# A nanobody interface with a CZB domain-containing protein

The target is a CZB domain-containing protein from Campylobacterales.

Target sequence: MSLAKLDHIIWKVNTYLSVIEGKEVFNFVDYHNCRLGKWYYEGDGKRGFSKVLSYKDLETPHSDVHNATKLIFDVLKSSPEDIKEIEKHLIAMEESSKKVFEVLDKILQEKDETLN

Starting nanobody, numbered sequentially rather than by an antibody scheme: QVQLQESGGGLVQAGGSLRLSCAASGRTFSIDFMGWFRQAPGKEREFVAAINVKVGITNYADSVKGRFTISRDNAKNTVYLQMNSLKPEDTAVYYCAAFEVYYNGDYKDYWGQGTQVTVSS

Modelled complex:
């Protein structure tokens, strides 16, 4: 669980660094194949938290973060001077990122509440 | 390879302050992030704060925002966690961690031994 938030932070920070440098600074992967995705679909997240009520709520905001990064990379490749389009996708990424953190917190809280 | 050494833990009254330090040694030029995690007895380890050591971008858990500050001294390869307005629920073993991040999104993580922080009411 603690590394799930860090995995997401690393992704987000690398997206910002790609904007600052004007080029991809890390390899894009879909949301199933990043470290958070592997935790969720194949790893300790699935084994430890998959029965928690809010667990399924992670998928959509997580995929939206990846889509925002993909759109940023597309703009950086085709029209890097289009600062307004980049800002639009960064705003979308931040909105989805906030939801990712909120859902991870709810998952942890609900796990703690089911323990006696 | 990277070795991490935490210091600065101890016993403090609620409302008090502590400053944790984490000194990194070894192959430190490859480290992209450093951070703090904590684990209270019977609970899962939780994220506290992280800093990208190359550009200084910081991130915090909501439970510590406004009270804790992560900072770095790159000349000493050291990060700090300034903990203010401490509460009994901050009682935990605090671990320093460092992350070497690869282009494909994987990372190698390095961990310290942990330092105990106890906040009495």
């Amino acid at each position: 669980m603690s590394l799930a938030k860090l995995d997401h932070i690393i992704w987000k920070v690398n997206t910002y660094l790609s904007v600052i440098e004007g080029k991809e600074v890390f390899n894009f992967v879909d949301y199933h194949n990043c470290r958070l995705g592997k935790w969720y679909y194949e790893g300790d997240g699935k084994r430890g938290f998959s029965k928690v009520l809010s667990y399924k709520d992670l998928e959509t905001p997580h995929s939206d973060v990846h889509n925002a990064t993909k759109l940023i990379f597309d703009v950086l490749k085709s029209s890097p001077e289009d600062i307004k389009e980049i800002e639009k996708h960064l705003i979308a990424m931040e909105e989805s990122s906030k939801k990712v953190f909120e859902v991870l917190d709810k998952i942890l809280q609900e796990k703690d509440e089911t323990l006696n | 390879q990277v070795q991490l050494q935490e210091s600065g833990g101890g016993l403090v009254q609620a409302g008090g302050s502590l400053r944790l330090s984490c000194a990194a040694s070894g192959r430190t030029f490859s480290i992209d992030f450093m951070g703090w995690f904590r684990q209270a007895p019977g609970k899962e380890r939780e994220f506290v704060a992280a800093i990208n050591v190359k550009v200084g971008i910081t991130n915090y858990a909501d439970s510590v925002k406004g009270r804790f500050t992560i900072s770095r001294d790159n000349a000493k390869n050291t990060v700090y966690l300034q903990m203010n307005s401490l509460k009994p629920e901050d009682t935990a073993v605090y671990y320093c961690a460092a992350f070497e991040v690869y282009y494909n999104g994987d990372y190698k993580d390095y961990w310290g031994q942990g330092t105990q922080v106890t906040v009495s009411s």

Every structure and binding effect described here is a computed prediction, and none has been measured.

## CDR3 and the target's helical surface

The first mutant changes binder Ile57 to Arg, Val101 to Ser and Tyr107 to Phe. It is predicted to bind far more weakly than the starting design, which serves as the baseline. In the baseline, Ile57 rests on target Val13 and Val101 on target Ile10, while Tyr107 hydrogen-bonds to target Asp7 and lies against Asp7, Ile10 and Arg35. The mutant has no reliable bound model. It makes two greasy side chains polar and removes a hydroxyl, and any of these could matter.

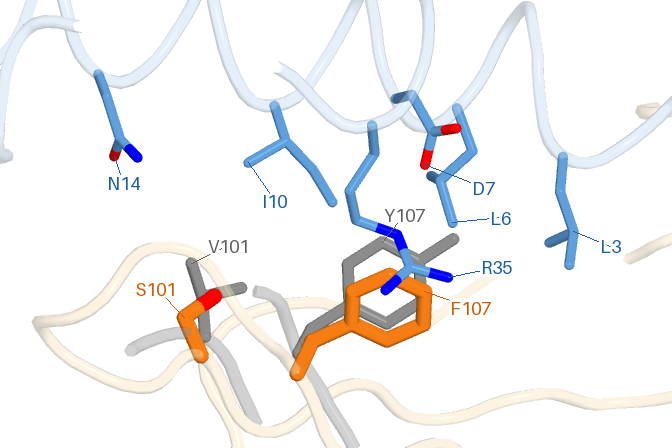
Tyr107 to Phe and Val101 to Ser, laid onto the baseline pose near target Asp7, Ile10 and Arg35, with old side chains gray, new ones orange and target residues blue. Dashes in these pictures mark polar contacts in a single prediction; the text follows the consensus of the predictions, so the two can differ.

Changing binder Phe99 to Lys, Asp106 to Ser and Asp109 to Val is predicted to be very harmful. In these CDR3 positions, Phe99 covers target Leu3 and Leu6, Asp106 forms a salt bridge with target Arg35, and Asp109 only grazes Leu3. No convincing complex emerges. A charge among leucines and a lost salt bridge are both plausible causes, but the mutant cannot separate them.

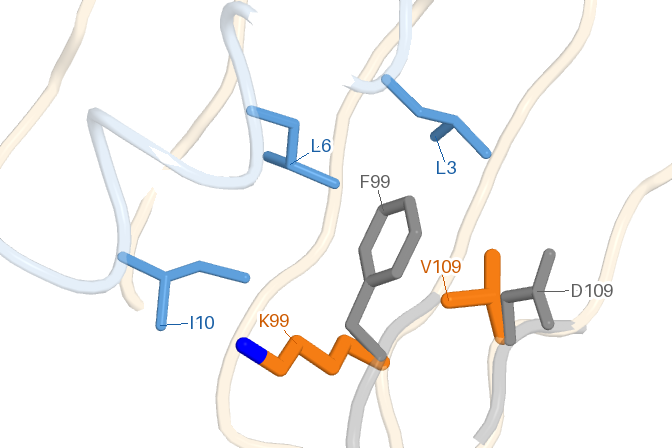
Phe99 to Lys and Asp109 to Val, laid onto the baseline pose beside target Leu3, Leu6 and Ile10.

With binder Tyr107 to Asn alone, the nanobody is predicted to bind much more weakly, and its placement becomes uncertain. Asparagine can form hydrogen bonds, but it is short and has no ring. Tyrosine probably suits this site because it offers a broad face to target Ile10 and Arg35 while holding a hydroxyl within reach of Asp7.

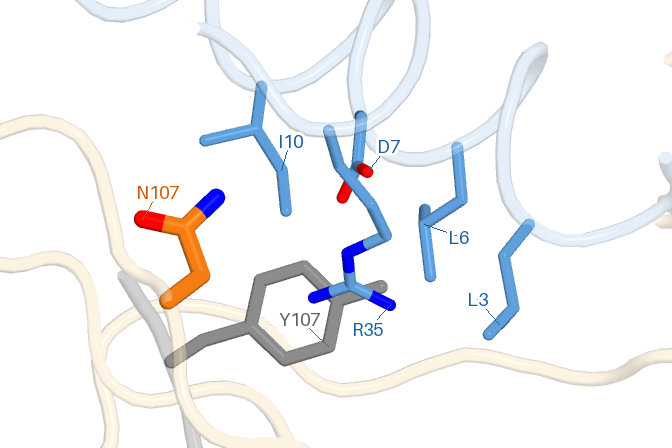
Tyr107 to Asn, with target Asp7, Ile10 and Arg35.

## CDR2 near target Ile9, and CDR3 at the target loop

Binder Asn59 to Lys is predicted to be strongly harmful. This CDR2 asparagine sits against target Ile9, and the lysine version cannot be placed with confidence. Target Lys12 is nearby, so repulsion between positive charges may contribute, as may the poor fit of a longer side chain.

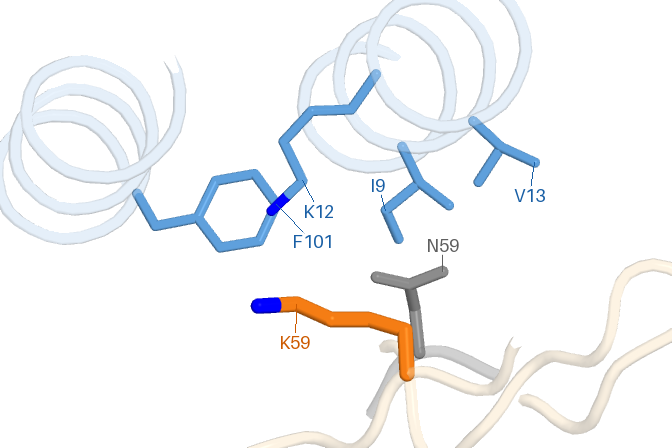
Asn59 to Lys, with target Ile9, Lys12 and Val13.

A mutant combining binder Asn59 to Phe, Tyr103 to Val and Asn104 to Val is predicted to bind far more weakly. In the baseline, Tyr103 lies along the target loop at Val25, Phe26 and Asn27, and its backbone hydrogen-bonds to that of Asn27. Asn104 just brushes Asn27. Valine would cover less of this loop than tyrosine, and phenylalanine may crowd target Ile9, but there is no dependable pose in which to check either idea.

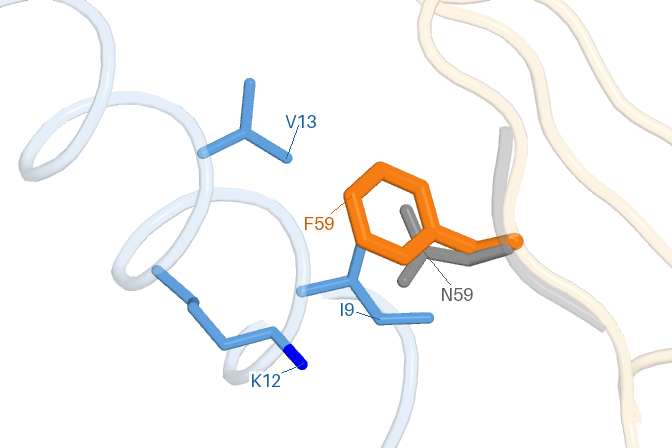
Asn59 to Phe, laid onto the baseline pose beside target Ile9, Lys12 and Val13.

For binder Tyr103 to Trp on its own, the prediction is much weaker binding. The side chain stays aromatic, yet the model no longer settles on a complex. The fit against target Val25, Phe26 and Asn27 appears to depend on shape, and a different side chain may also disturb the backbone pairing there.

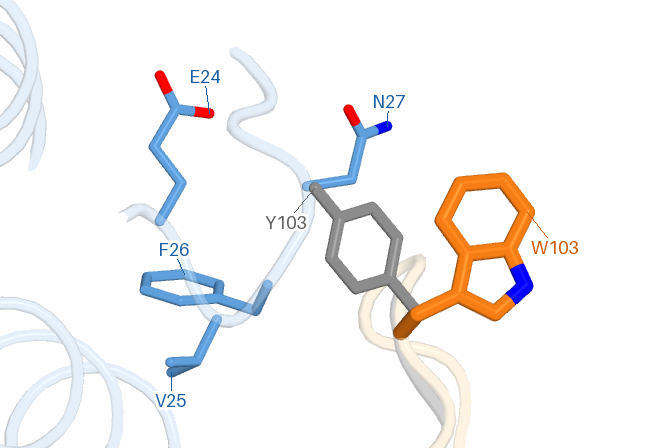
Tyr103 to Trp, laid onto the baseline pose along target Glu24, Val25, Phe26 and Asn27.

## The rim and the hydrophobic center

Changing binder Val53 to Leu, Lys54 to Arg and Gly105 to Gln gives a nanobody predicted to bind more tightly. Position 53 has no lasting contact before or after. Lys54 has none either, but Arg54 forms a salt bridge with target Glu21, perhaps helped by its longer reach. Gly105 hardly meets target Arg35, whereas Gln105 lies against target Trp11 and Phe26. Binder Asn52 also comes to rest on target Val13.

These positions seem to add contacts where little was at stake, although the credit cannot be assigned to any single change. All three are carried forward, and this mutant becomes the baseline.

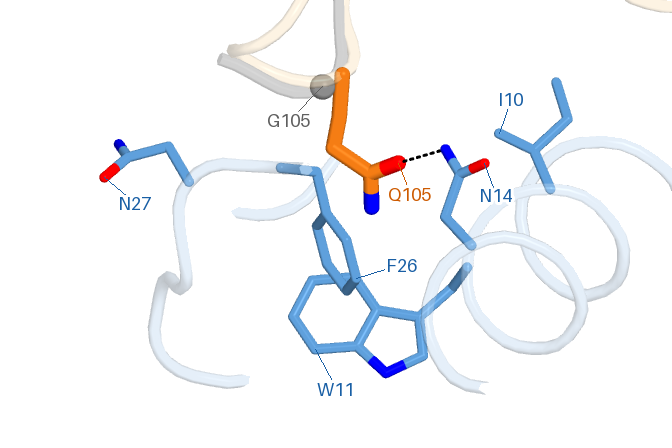
Gly105 to Gln, with target Trp11, Asn14 and Phe26.

Binder Phe33 to Trp is predicted to be very harmful. This CDR1 ring sits on target Ile10 and Val13. Tryptophan keeps both and reaches Ile9 as well, while binder Asn52 loses its contact with Val13. The larger ring may displace its neighbors, though the contacts do not fully explain so large a penalty. Touching more of the target does not guarantee a better fit.

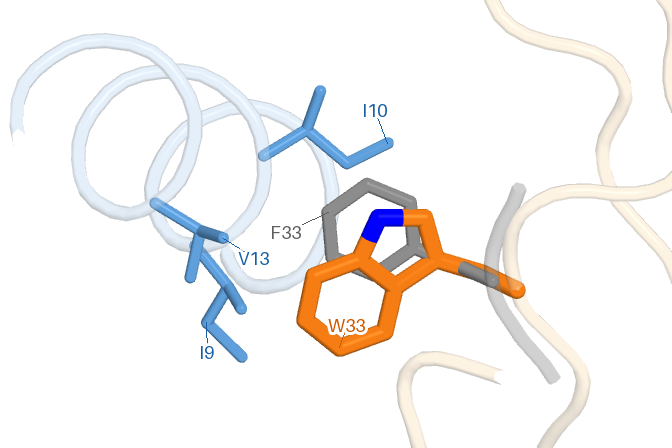
Phe33 to Trp, with target Ile9, Ile10 and Val13.

The mutant with binder Asp109 to Pro is predicted to bind more weakly. The faint contact with target Leu3 disappears, and binder Tyr107 gains one with target Leu6. In the framework, binder Glu44 leaves target Leu108 and binder Arg45 loses a hydrogen bond to target Ser2. These distant effects suggest that position 109 helps to shape CDR3 and so influences how the whole nanobody sits.

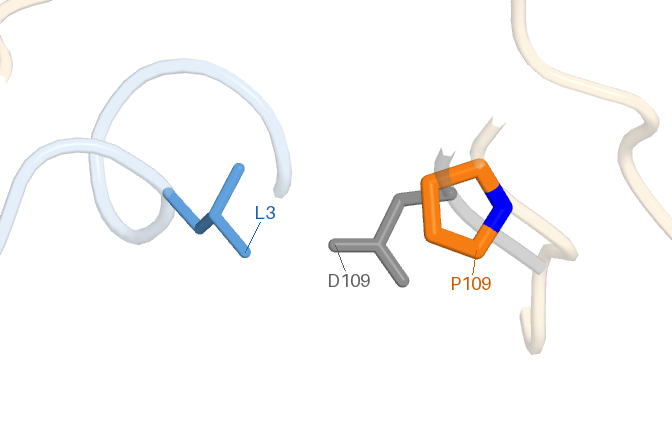
Asp109 to Pro, beside target Leu3.

## The CDR2 face and the length of CDR3

Together, binder Arg54 to Phe, Ile57 to Tyr and Tyr103 to Phe are predicted to be severely harmful, and no trustworthy pose results. Phenylalanine cannot keep the salt bridge from position 54 to target Glu21. The other changes put a bulky ring where isoleucine meets target Val13 and remove the hydroxyl from the ring on the target loop. Their separate costs are unknown.

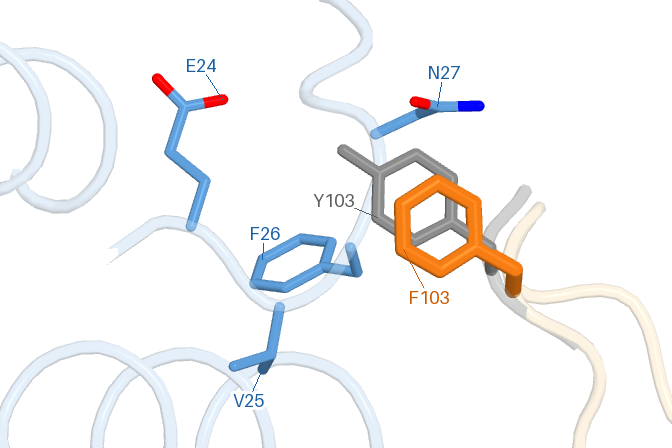
Tyr103 to Phe, with target Glu24, Val25, Phe26 and Asn27.

Much weaker binding is predicted for binder Asn52 to Gly, Asn59 to Gly and Asp106 to Tyr. The glycines remove the side chains that meet target Val13 and Ile9, and may make CDR2 more flexible. Tyrosine removes the charge that pairs with target Arg35. The bound arrangement is left unresolved, and any of these losses could be responsible.

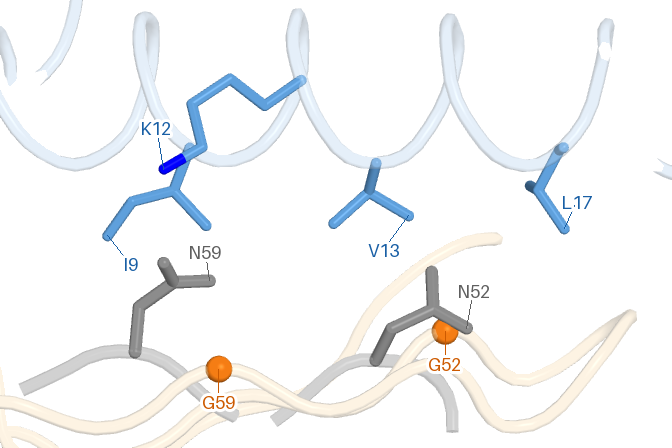
Asn59 to Gly and Asn52 to Gly, with target Ile9, Lys12, Val13 and Leu17.

Binder Asp109 to Gly is predicted to be highly harmful, leaving no credible bound model. The aspartate's marginal contact with target Leu3 cannot account for this. Proline restricts a backbone and glycine loosens it, and both are unfavorable here, which fits the idea that Asp109 supports a particular CDR3 conformation.

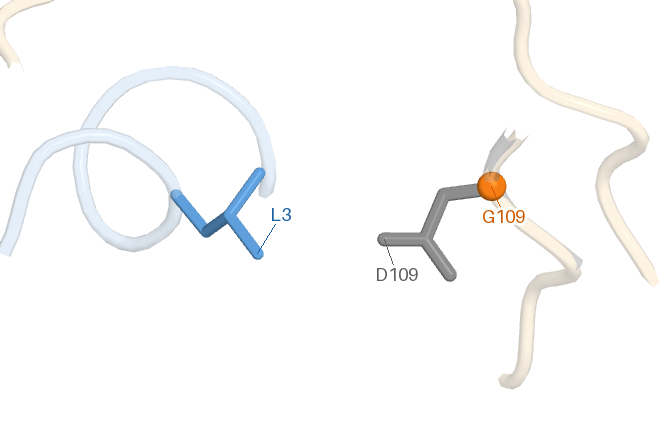
Asp109 to Gly, laid onto the baseline pose beside target Leu3.

With binder Asn59 to Ser, Asp106 to Ser and Tyr107 to Trp, the nanobody is predicted to bind far more weakly. The serines offer less surface to target Ile9 and no charge to target Arg35. Tryptophan keeps a ring near target Ile10 but lacks the hydroxyl that bonds to Asp7. No pose is well supported, so these remain possible explanations only.

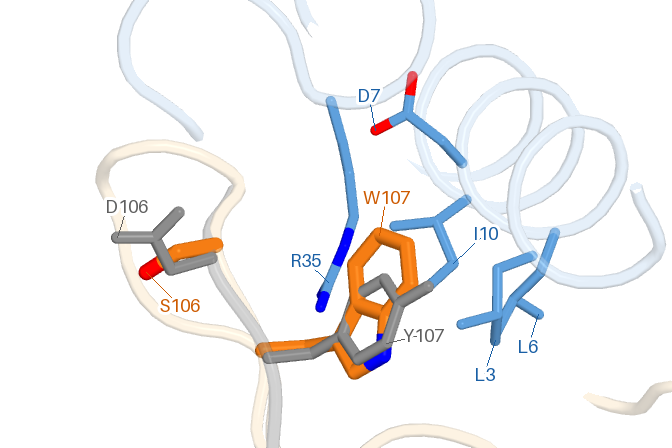
Tyr107 to Trp and Asp106 to Ser, with target Asp7, Ile10 and Arg35.

Binder Asn52 to Gln is predicted to be helpful. Asparagine touches target Val13, and glutamine keeps that contact while extending to target Leu17. The extra methylene group probably lets the same amide chemistry span more of the hydrophobic helix face. The change is carried forward into the new baseline.

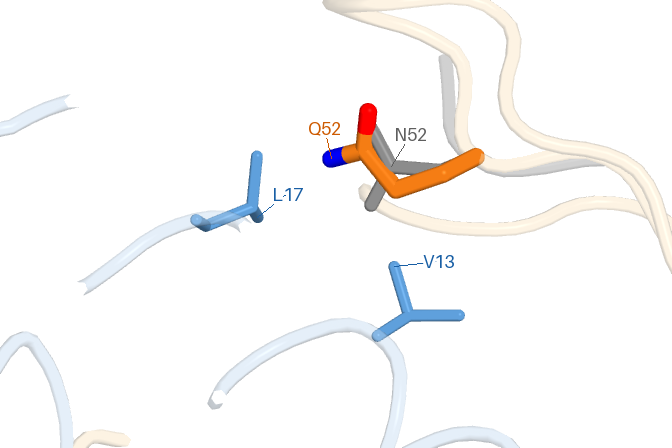
Asn52 to Gln, with target Val13 and Leu17.

## Around target Lys12 and Arg35

The combination of binder Asn59 to Arg, Asp106 to Ser and Tyr107 to Asp is predicted to bind much more weakly. In the current baseline, Asn59 hydrogen-bonds to target Lys12 as well as touching Ile9. Arginine would bring a positive charge toward that lysine, Asp107 would bring a negative one toward target Asp7, and Ser106 gives up the salt bridge to target Arg35. The charges look poorly matched, although no reliable structure shows their effect.

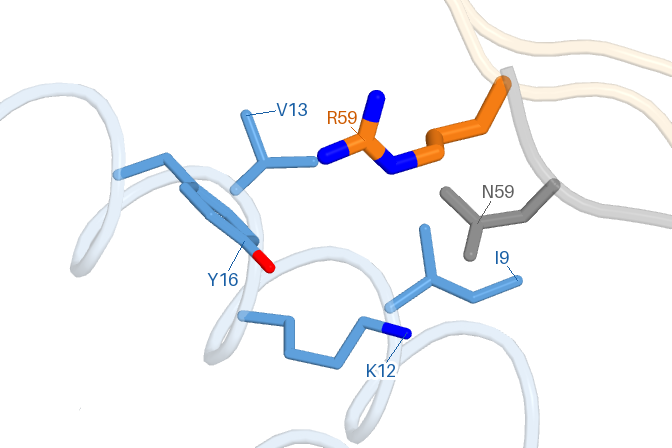
Asn59 to Arg, with target Ile9, Lys12, Val13 and Tyr16.

Changing binder Phe99 to Pro, Tyr103 to Asp and Tyr107 to Thr is predicted to be very harmful. The nanobody shifts on the target. Pro99 meets target Leu6 and Ile10 instead of Leu3 and Leu6, Asp103 has no steady hold on the target loop, and Thr107 only skims target Arg35, with no bond to Asp7.

Binder Val101 and Gln105 lose target Ile10 and Phe26, respectively, and the bond from binder Arg45 to target Ser2 breaks. New contacts appear, including a salt bridge from binder Asp109 to target Arg35, but they apparently cannot make up for the missing CDR3 rings.

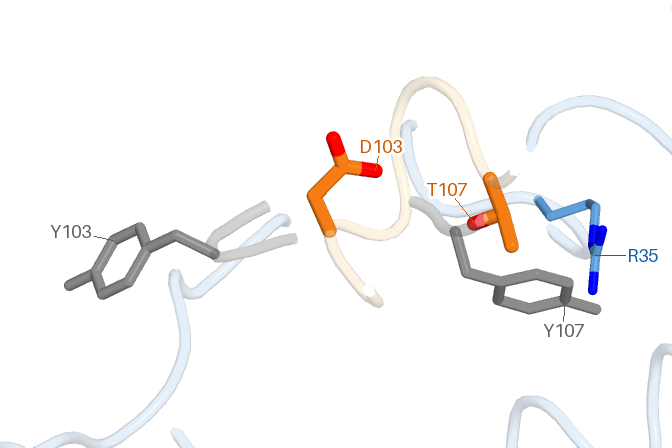
Tyr103 to Asp and Tyr107 to Thr near target Arg35, with the baseline binder laid onto the new pose.

Binder Ala50 to Tyr is predicted to weaken binding greatly. This CDR2 alanine scarcely reaches target Leu6, whereas tyrosine lies on target Ile9 and hydrogen-bonds to Lys12. The pose moves, however. Binder Phe33 gains target Leu6 and Ile9, but framework Phe37 loses target Ser2, Leu3 and Leu6. The large ring probably acts as a wedge where a small residue allows close approach.

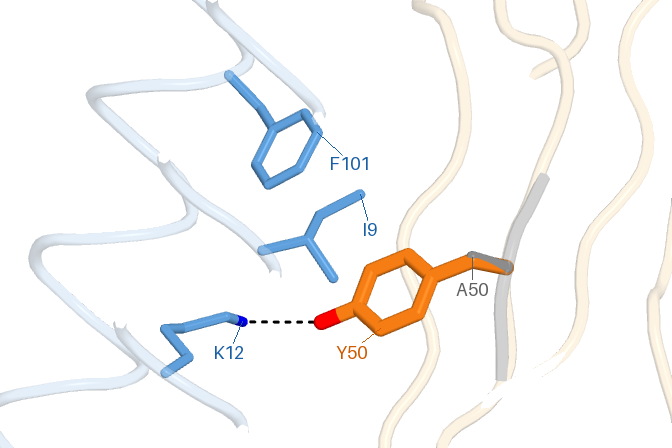
Ala50 to Tyr near target Ile9, Lys12 and Phe101, with the baseline binder laid onto the new pose.

## The whole interface

The best design carries Asn52 to Gln, Val53 to Leu, Lys54 to Arg and Gly105 to Gln. It is predicted to bind far more tightly than the starting nanobody, and its modelled interface is moderately confident.

Final sequence: QVQLQESGGGLVQAGGSLRLSCAASGRTFSIDFMGWFRQAPGKEREFVAAIQLRVGITNYADSVKGRFTISRDNAKNTVYLQMNSLKPEDTAVYYCAAFEVYYNQDYKDYWGQGTQVTVSS

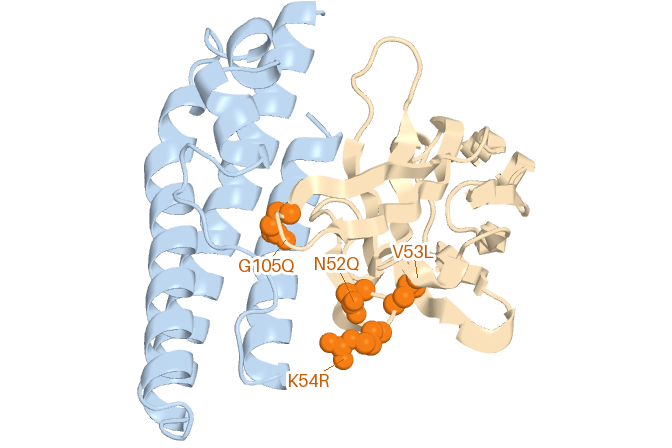
The final complex, with the target pale blue, the binder pale orange and the side chains that differ from the start as orange spheres.

The predictions favor close hydrophobic cover of the target's helical stripe of Leu3, Leu6, Ile9, Ile10, Val13 and Leu17. Binder Phe33, Val55, Ile57, Phe99 and Val101 supply it, together with framework Phe37, Phe47 and Trp111. They favor tyrosine at binder position 107, between target Asp7, Ile10 and Arg35, and at 103, along the target loop.

Around this core, the favored side chains are polar and matched to their partners. Binder Gln52 spans target Val13 and Leu17, Asn59 bonds to target Lys12, and Gln105 touches target Phe26 and, in the final model, bonds to Asn14. Binder Arg54 pairs with target Glu21, and Asp106 with target Arg35, though neither position is tested alone.

The predictions argue against large rings at binder position 50, tryptophan at 33 or 103, positive charge at 59, a short side chain at 107, and glycine or proline at 109. They favor keeping the aromatic core intact and extending flexible side chains toward target surface within reach at its edges.